Biochemist: The target is a STAS/SEC14 domain-containing protein from Rhodospirillales, possibly just one domain of it, and the binder is a nanobody.

Target: MGISWKIHKAENLVSFSVFGQSSLLETVDALRDLATAPDFRSGMRRLYVCDDDLTAAPGLDSTQGAFVDVLGFQIAKMFDHPATAALVYRRDNTVAADRFANTARVCDEIYARDGKGPMDRKVFEDIEDAVAWLNLPPGFRPL

Starting nanobody: DVQLVESGGGLVQPGGSLRLSCAASESIASIDFMAWYRQGPGEQRELVAVIKSGGGAVYADSVKGRFTISRDNAKNMVYLLMSNLRPEDTAVYYCNRLIGGPWGQGTQVTVSS

Structure prediction before any mutation:
Amino acid sequence: MGISWKIHKAENLVSFSVFGQSSLLETVDALRDLATAPDFRSGMRRLYVCDDDLTAAPGLDSTQGAFVDVLGFQIAKMFDHPATAALVYRRDNTVAADRFANTARVCDEIYARDGKGPMDRKVFEDIEDAVAWLNLPPGFRPL
Amino acid sequence: DVQLVESGGGLVQPGGSLRLSCAASESIASIDFMAWYRQGPGEQRELVAVIKSGGGAVYADSVKGRFTISRDNAKNMVYLLMSNLRPEDTAVYYCNRLIGGPWGQGTQVTVSS
């Protein structure tokens, strides 16, 4: 399994650990499970931490477009606009970069149809910078 | 909540075909994505196929080219046509939407020689 999540109720946050050979299909499944978690709230912010060795799962290229649509829809429906997300991955991780950018593009298209602005998101290489951007306490451990 | 009833499972030989049906208690026309999932013995439930309300479909690599998801909004039905079945397709199959909703009982598919 290449994705897991943790709810931080006091911080109004869901953190995601993305690792190994993670697929868009696994992400869709993880979000569905999160939506049924007792402590999940639509107003929660998101923090994604991607492992250095993150790779695309086999067959991703052949289905990537349609699963990106699914993910963008899930985000737009599960999280209150602007679905704030801090994204931690190395600059040269093109798998992570492509996944998050394409998912955000789909979500933003949905928001635009409703007259809303884009997703509030930012990319970081350093987890401490993401923690600061989310206005979380110093020393917060998201994973 | 939308109640979903899966049917059409059974015992089939390798290479065989089955058509699964999912009957919804309410209109599915406004539901953007419907999906089929499966859970094999001792395994986690996994997403198999997704269909958008407009008809676009996406498949897990393990079933691509062998399975076809479809929906009939007028009948409130979702289908999974399974062909060229393999023993590893043995599982309980579930229909659901991608956001929330209770799981049905599923329908058992067993592929055995």

What is the site like?

Structural biologist: It is mostly helical, with hydrophobic target residues such as F67, V70 and F73 alongside charged ones such as R32 and K77. Every structure and every verdict on binding here comes from prediction, not measurement. Nanobody numbering is sequential, not an antibody scheme.

Biochemist: The first round pairs F33I in CDR1 with G100L in CDR3. What happens?

Structural biologist: Predicted affinity decreases. Originally, F33 rests against target V70 and F73, and the G100 backbone hydrogen-bonds to target R32. The variant cannot be placed reliably, so its contacts are unknown, and neither edit can be blamed alone.

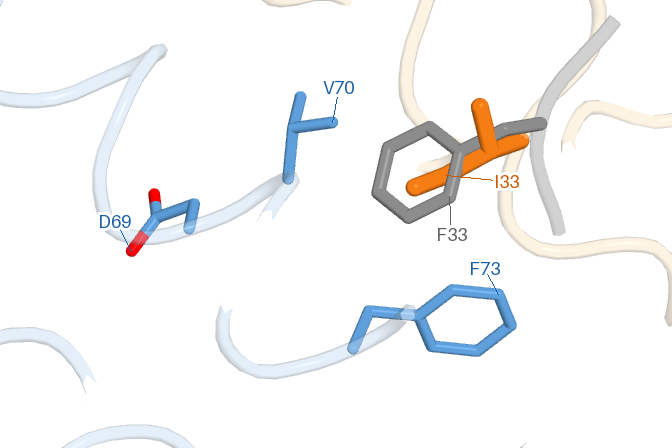
F33I beside target D69, V70 and F73, with the old side chain gray, the new one orange and target residues blue. The close-ups each come from a single predicted structure, whose polar contacts are dashed; the discussion ignores those that don't recur across predictions.

Biochemist: What about F33H with V58K, in CDR2?

Structural biologist: This is expected to be a weaker binder. V58 normally sits against target T63, A66 and F67. The new arrangement is uncertain, but both edits bring polarity to largely nonpolar surfaces, a plausible cost.

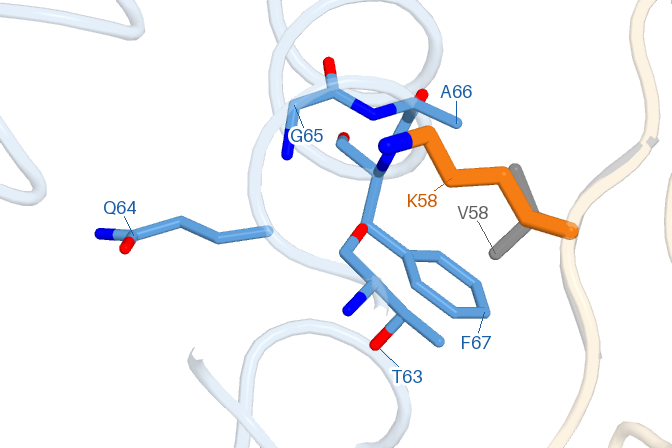
V58K, overlaid on the earlier pose, near target T63, A66 and F67.

Biochemist: And D32T alone, in CDR1?

Structural biologist: Predicted affinity falls. Binder D32 lies against target F73, and the threonine variant has no dependable pose. Losing the negative charge or adding a branch near the backbone might be responsible.

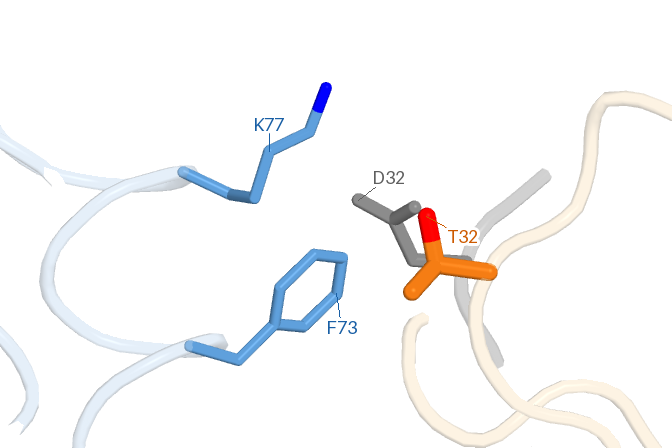
D32T with target F73 and K77.

Biochemist: How do Y59T in CDR2 and L98W in CDR3 fare?

Structural biologist: They lower predicted affinity, so the start remains the running best. Y59 only grazes target T63 and F67, while L98 contacts target V70. Tryptophan may be too bulky there, though no trustworthy structure shows it.

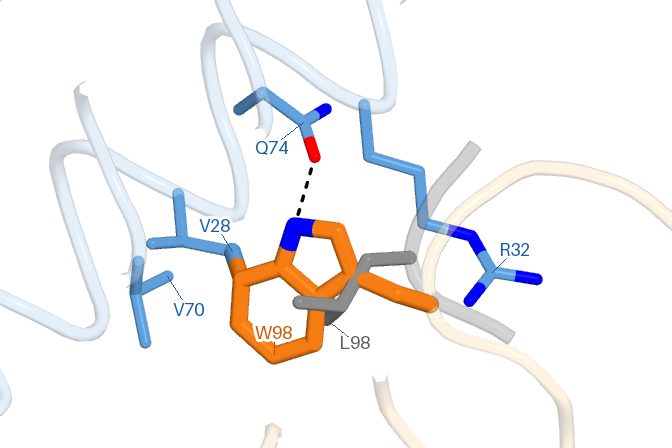
L98W among target V28, R32, V70 and Q74.

Biochemist: What do F33Y and L98I do?

Structural biologist: Predicted affinity increases, and both edits enter the running best. Y33 keeps the ring's contacts with target V70 and F73. I98 still meets target V70, adds F73 and Q74, and forms a backbone hydrogen bond with Q74. Isoleucine's shape may fit this helix better, but the tyrosine could also contribute.

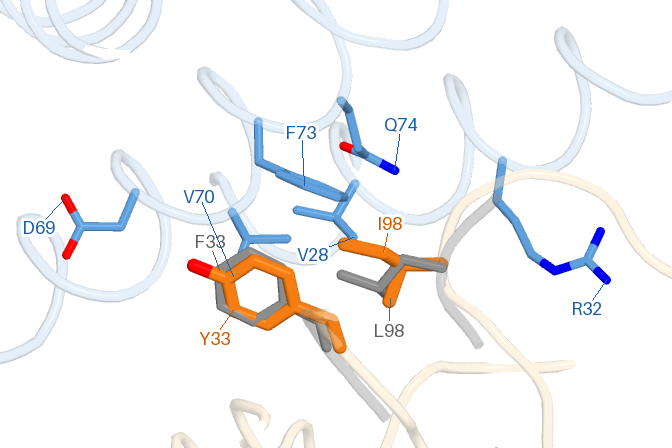
L98I and F33Y with target residues including V70, F73 and Q74.

Biochemist: Then I98V, one carbon smaller?

Structural biologist: Predicted affinity is essentially unchanged, and I98 stays. Valine stops packing against target Q74 but retains the backbone bond to it, along with the V70 and F73 contacts. That suggests the extra packing matters little.

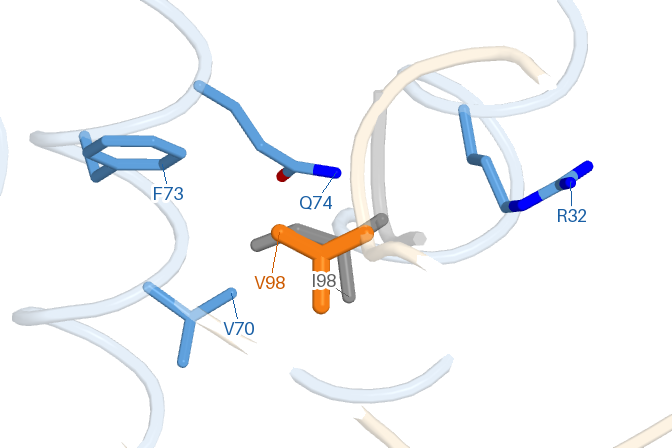
I98V with target R32, V70, F73 and Q74.

Biochemist: What comes of R97F, in CDR3?

Structural biologist: A stronger binder is expected, and F97 is carried forward. R97 makes a backbone hydrogen bond to target R32, whereas F97 hardly reaches it. A backbone bond from framework L47 to target D29 also disappears. These contacts don't explain the gain, though removing a positive charge near target R32 might help.

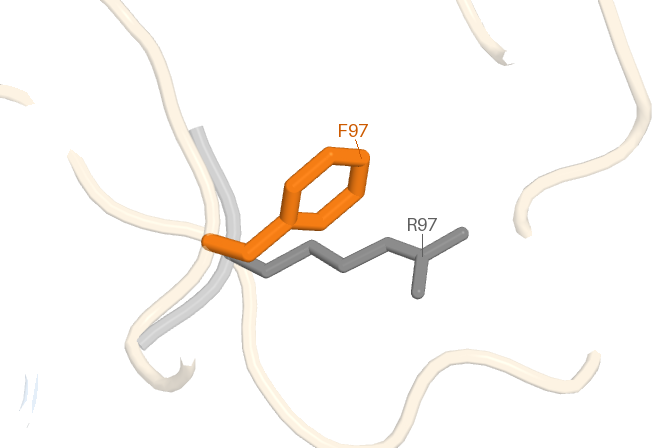
R97F, with no target residue close enough to draw.

Biochemist: And N96L with I99S, both in CDR3?

Structural biologist: Predicted affinity drops sharply. I99 nestles against target F73, Q74, K77 and M78, while serine only brushes R32, A35 and K77. The bond from binder I98 to target Q74 goes, as does framework W103's packing against target R32. There are gains, including closer contact between L96 and target R32 and a hydrogen bond from framework Y37 to target D29. Losing the isoleucine's hydrophobic contacts probably outweighs them, although the edits aren't separated.

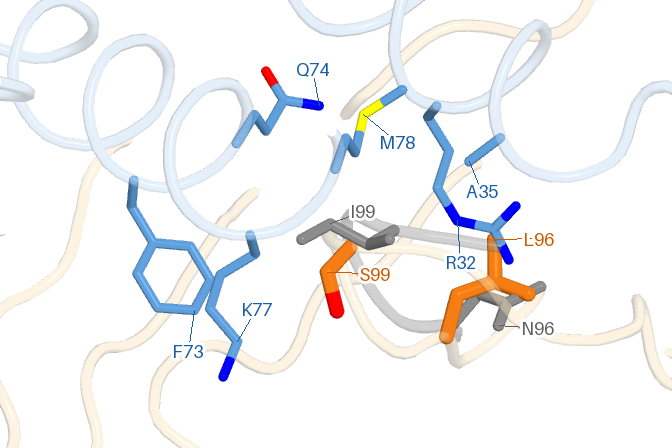
I99S and N96L with target R32, A35, F73, Q74, K77 and M78.

Biochemist: The next round combines D32E and V58A. What is the result?

Structural biologist: Predicted affinity rises, making this the running best. E32 keeps the negative charge and the contact with target F73. A58 gives up target A66 but holds F67. Over in CDR3, G100 gains a backbone-to-backbone hydrogen bond with target R32, so the pair may let the nanobody settle a little differently.

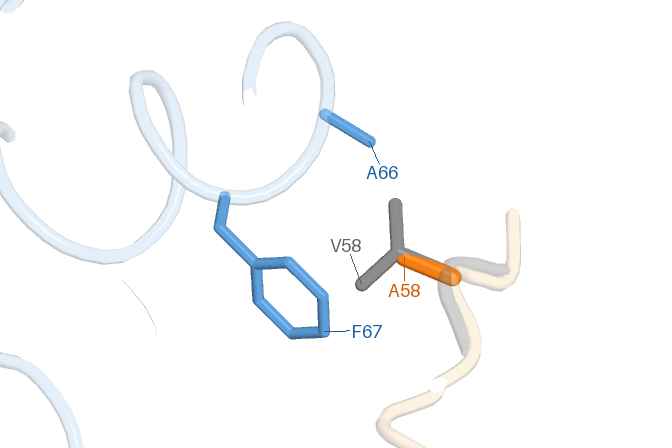
V58A beside target A66 and F67.

Biochemist: What does I99F do?

Structural biologist: It is expected to give a much weaker binder, with no reliable placement. The space that isoleucine fills among target F73, Q74, K77 and M78 may not accept a larger, rigid ring.

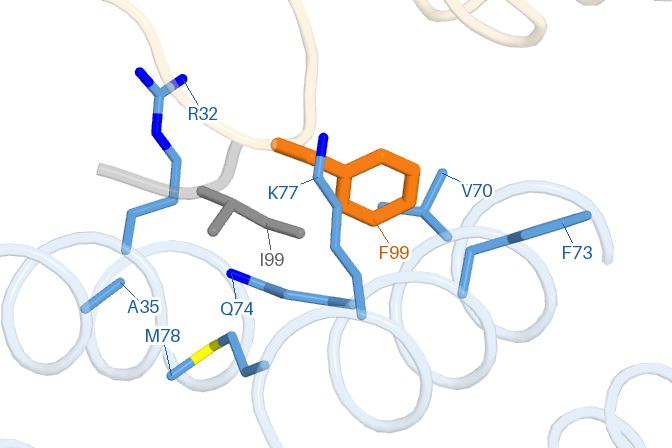
I99F with target residues including F73, Q74, K77 and M78.

Biochemist: How about I98K with G100N?

Structural biologist: Predicted affinity decreases steeply, and the new contacts are unclear. Lysine would put a charge where I98 meets target V70 and F73. Asparagine might disturb the glycine backbone that bonds to target R32.

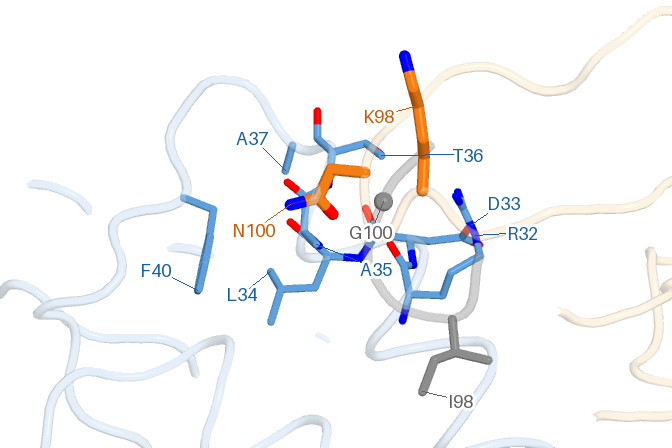
I98K and G100N, overlaid on the earlier pose, near target R32, D33, A35 and T36.

Biochemist: And Y33K by itself?

Structural biologist: A far weaker binder is predicted. No convincing pose emerges, but a flexible, charged chain seems a poor substitute for a ring lying against target V70 and F73.

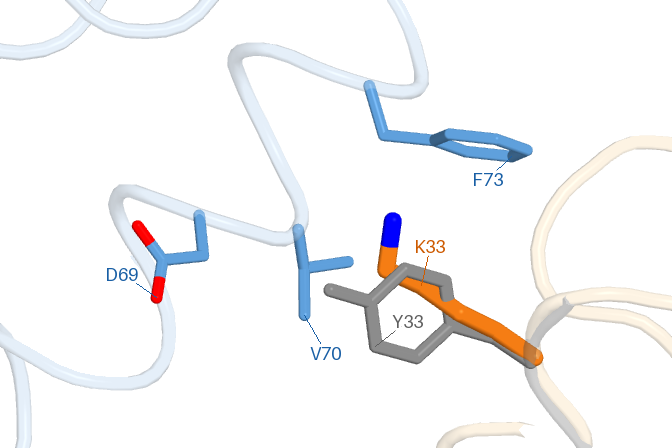
Y33K, overlaid on the earlier pose, beside target D69, V70 and F73.

Biochemist: What happens with F97R and G101A, in CDR3?

Structural biologist: There is a large decrease in predicted affinity. R97, like F97, only skims target R32, and A101 keeps glycine's backbone bond to it. However, binder G100 loses its backbone-to-backbone bond with that residue. Restoring arginine undoes an earlier gain, and alanine's methyl group may also shift the loop.

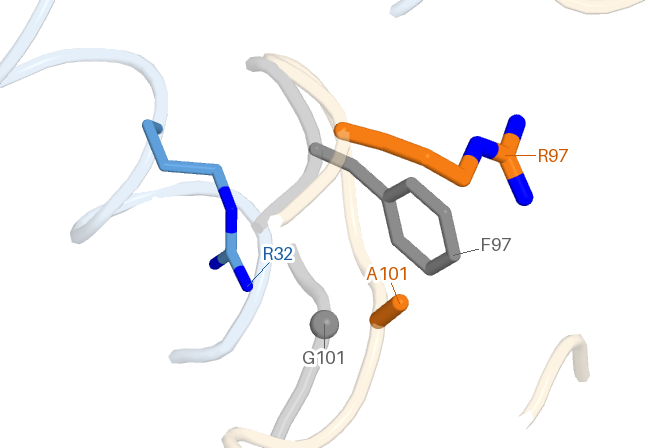
G101A and F97R with target R32.

Biochemist: What about Y33D and I99L?

Structural biologist: The expected binding is much weaker, and the pose is unresolved. Aspartate replaces the ring facing target V70 and F73 with a small charged group. Leucine stays hydrophobic but changes the shape offered to target F73, Q74, K77 and M78. Its own effect can't be separated out.

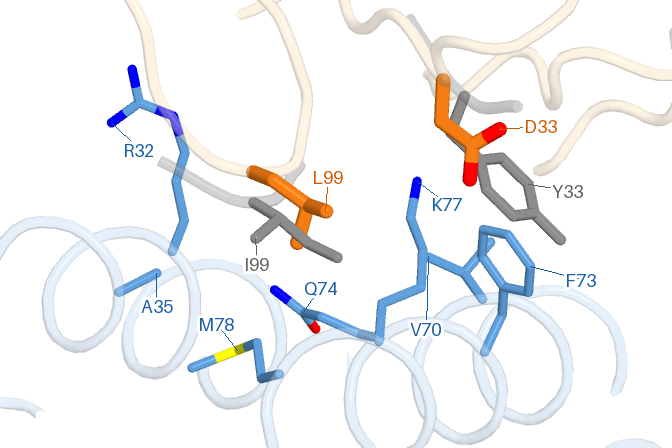
I99L and Y33D with target residues including V70, F73, K77 and M78.

Biochemist: And E32V with G100E?

Structural biologist: Predicted affinity decreases. V32 still contacts target F73, but E100 loses glycine's backbone bonds to target R32 and scarcely meets it. Binder N96 and F97 gain hydrogen bonds to that arginine, while framework Y37 and L47 stop packing against target R32 and F67, respectively. Either this rearrangement or the lost acid in CDR1 could be the cost.

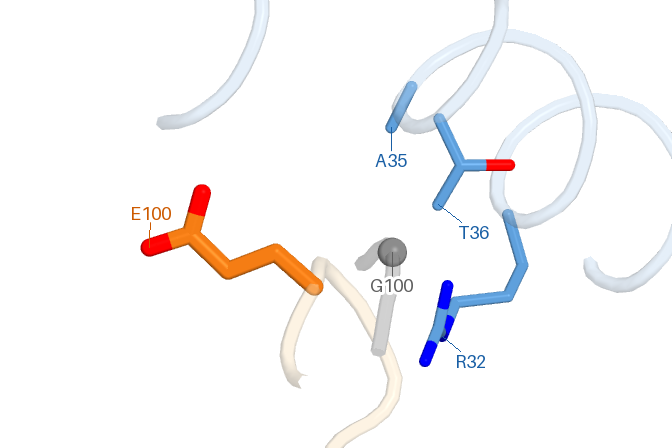
G100E with target R32, A35 and T36.

Biochemist: Which design comes out best overall?

Structural biologist: The one carrying D32E, F33Y, V58A, R97F and L98I. It is expected to be a much stronger binder than the start, with moderate confidence in its modelled interface.

Final nanobody: DVQLVESGGGLVQPGGSLRLSCAASESIASIEYMAWYRQGPGEQRELVAVIKSGGGAAYADSVKGRFTISRDNAKNMVYLLMSNLRPEDTAVYYCNFIIGGPWGQGTQVTVSS

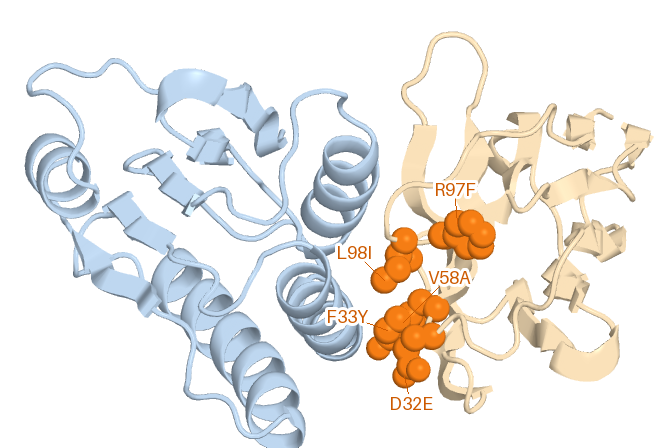
The final complex, with the target pale blue, the binder pale orange and side chains that differ from the start as orange spheres.

Biochemist: So what does this target want from a binder?

Structural biologist: The predictions favor well-fitted hydrophobic side chains along the target helix from V70 to M78. On the binder, that means tyrosine or phenylalanine at 33, isoleucine or valine at 98, and isoleucine at 99. They also favor an acidic residue at 32, a small nonpolar one at 58, and phenylalanine over arginine at 97.

Target R32 is the other anchor, held by the backbones of binder G100 and G101 and flanked by framework Y37 and W103. Nearby, framework R45 forms a salt bridge with target D33, though it also brings a like charge close to target R32.

The predictions argue most directly against threonine at binder position 32, lysine at 33 and phenylalanine at 99. Paired edits also caution against tryptophan or lysine at 98, serine at 99, and replacing either of those CDR3 glycines.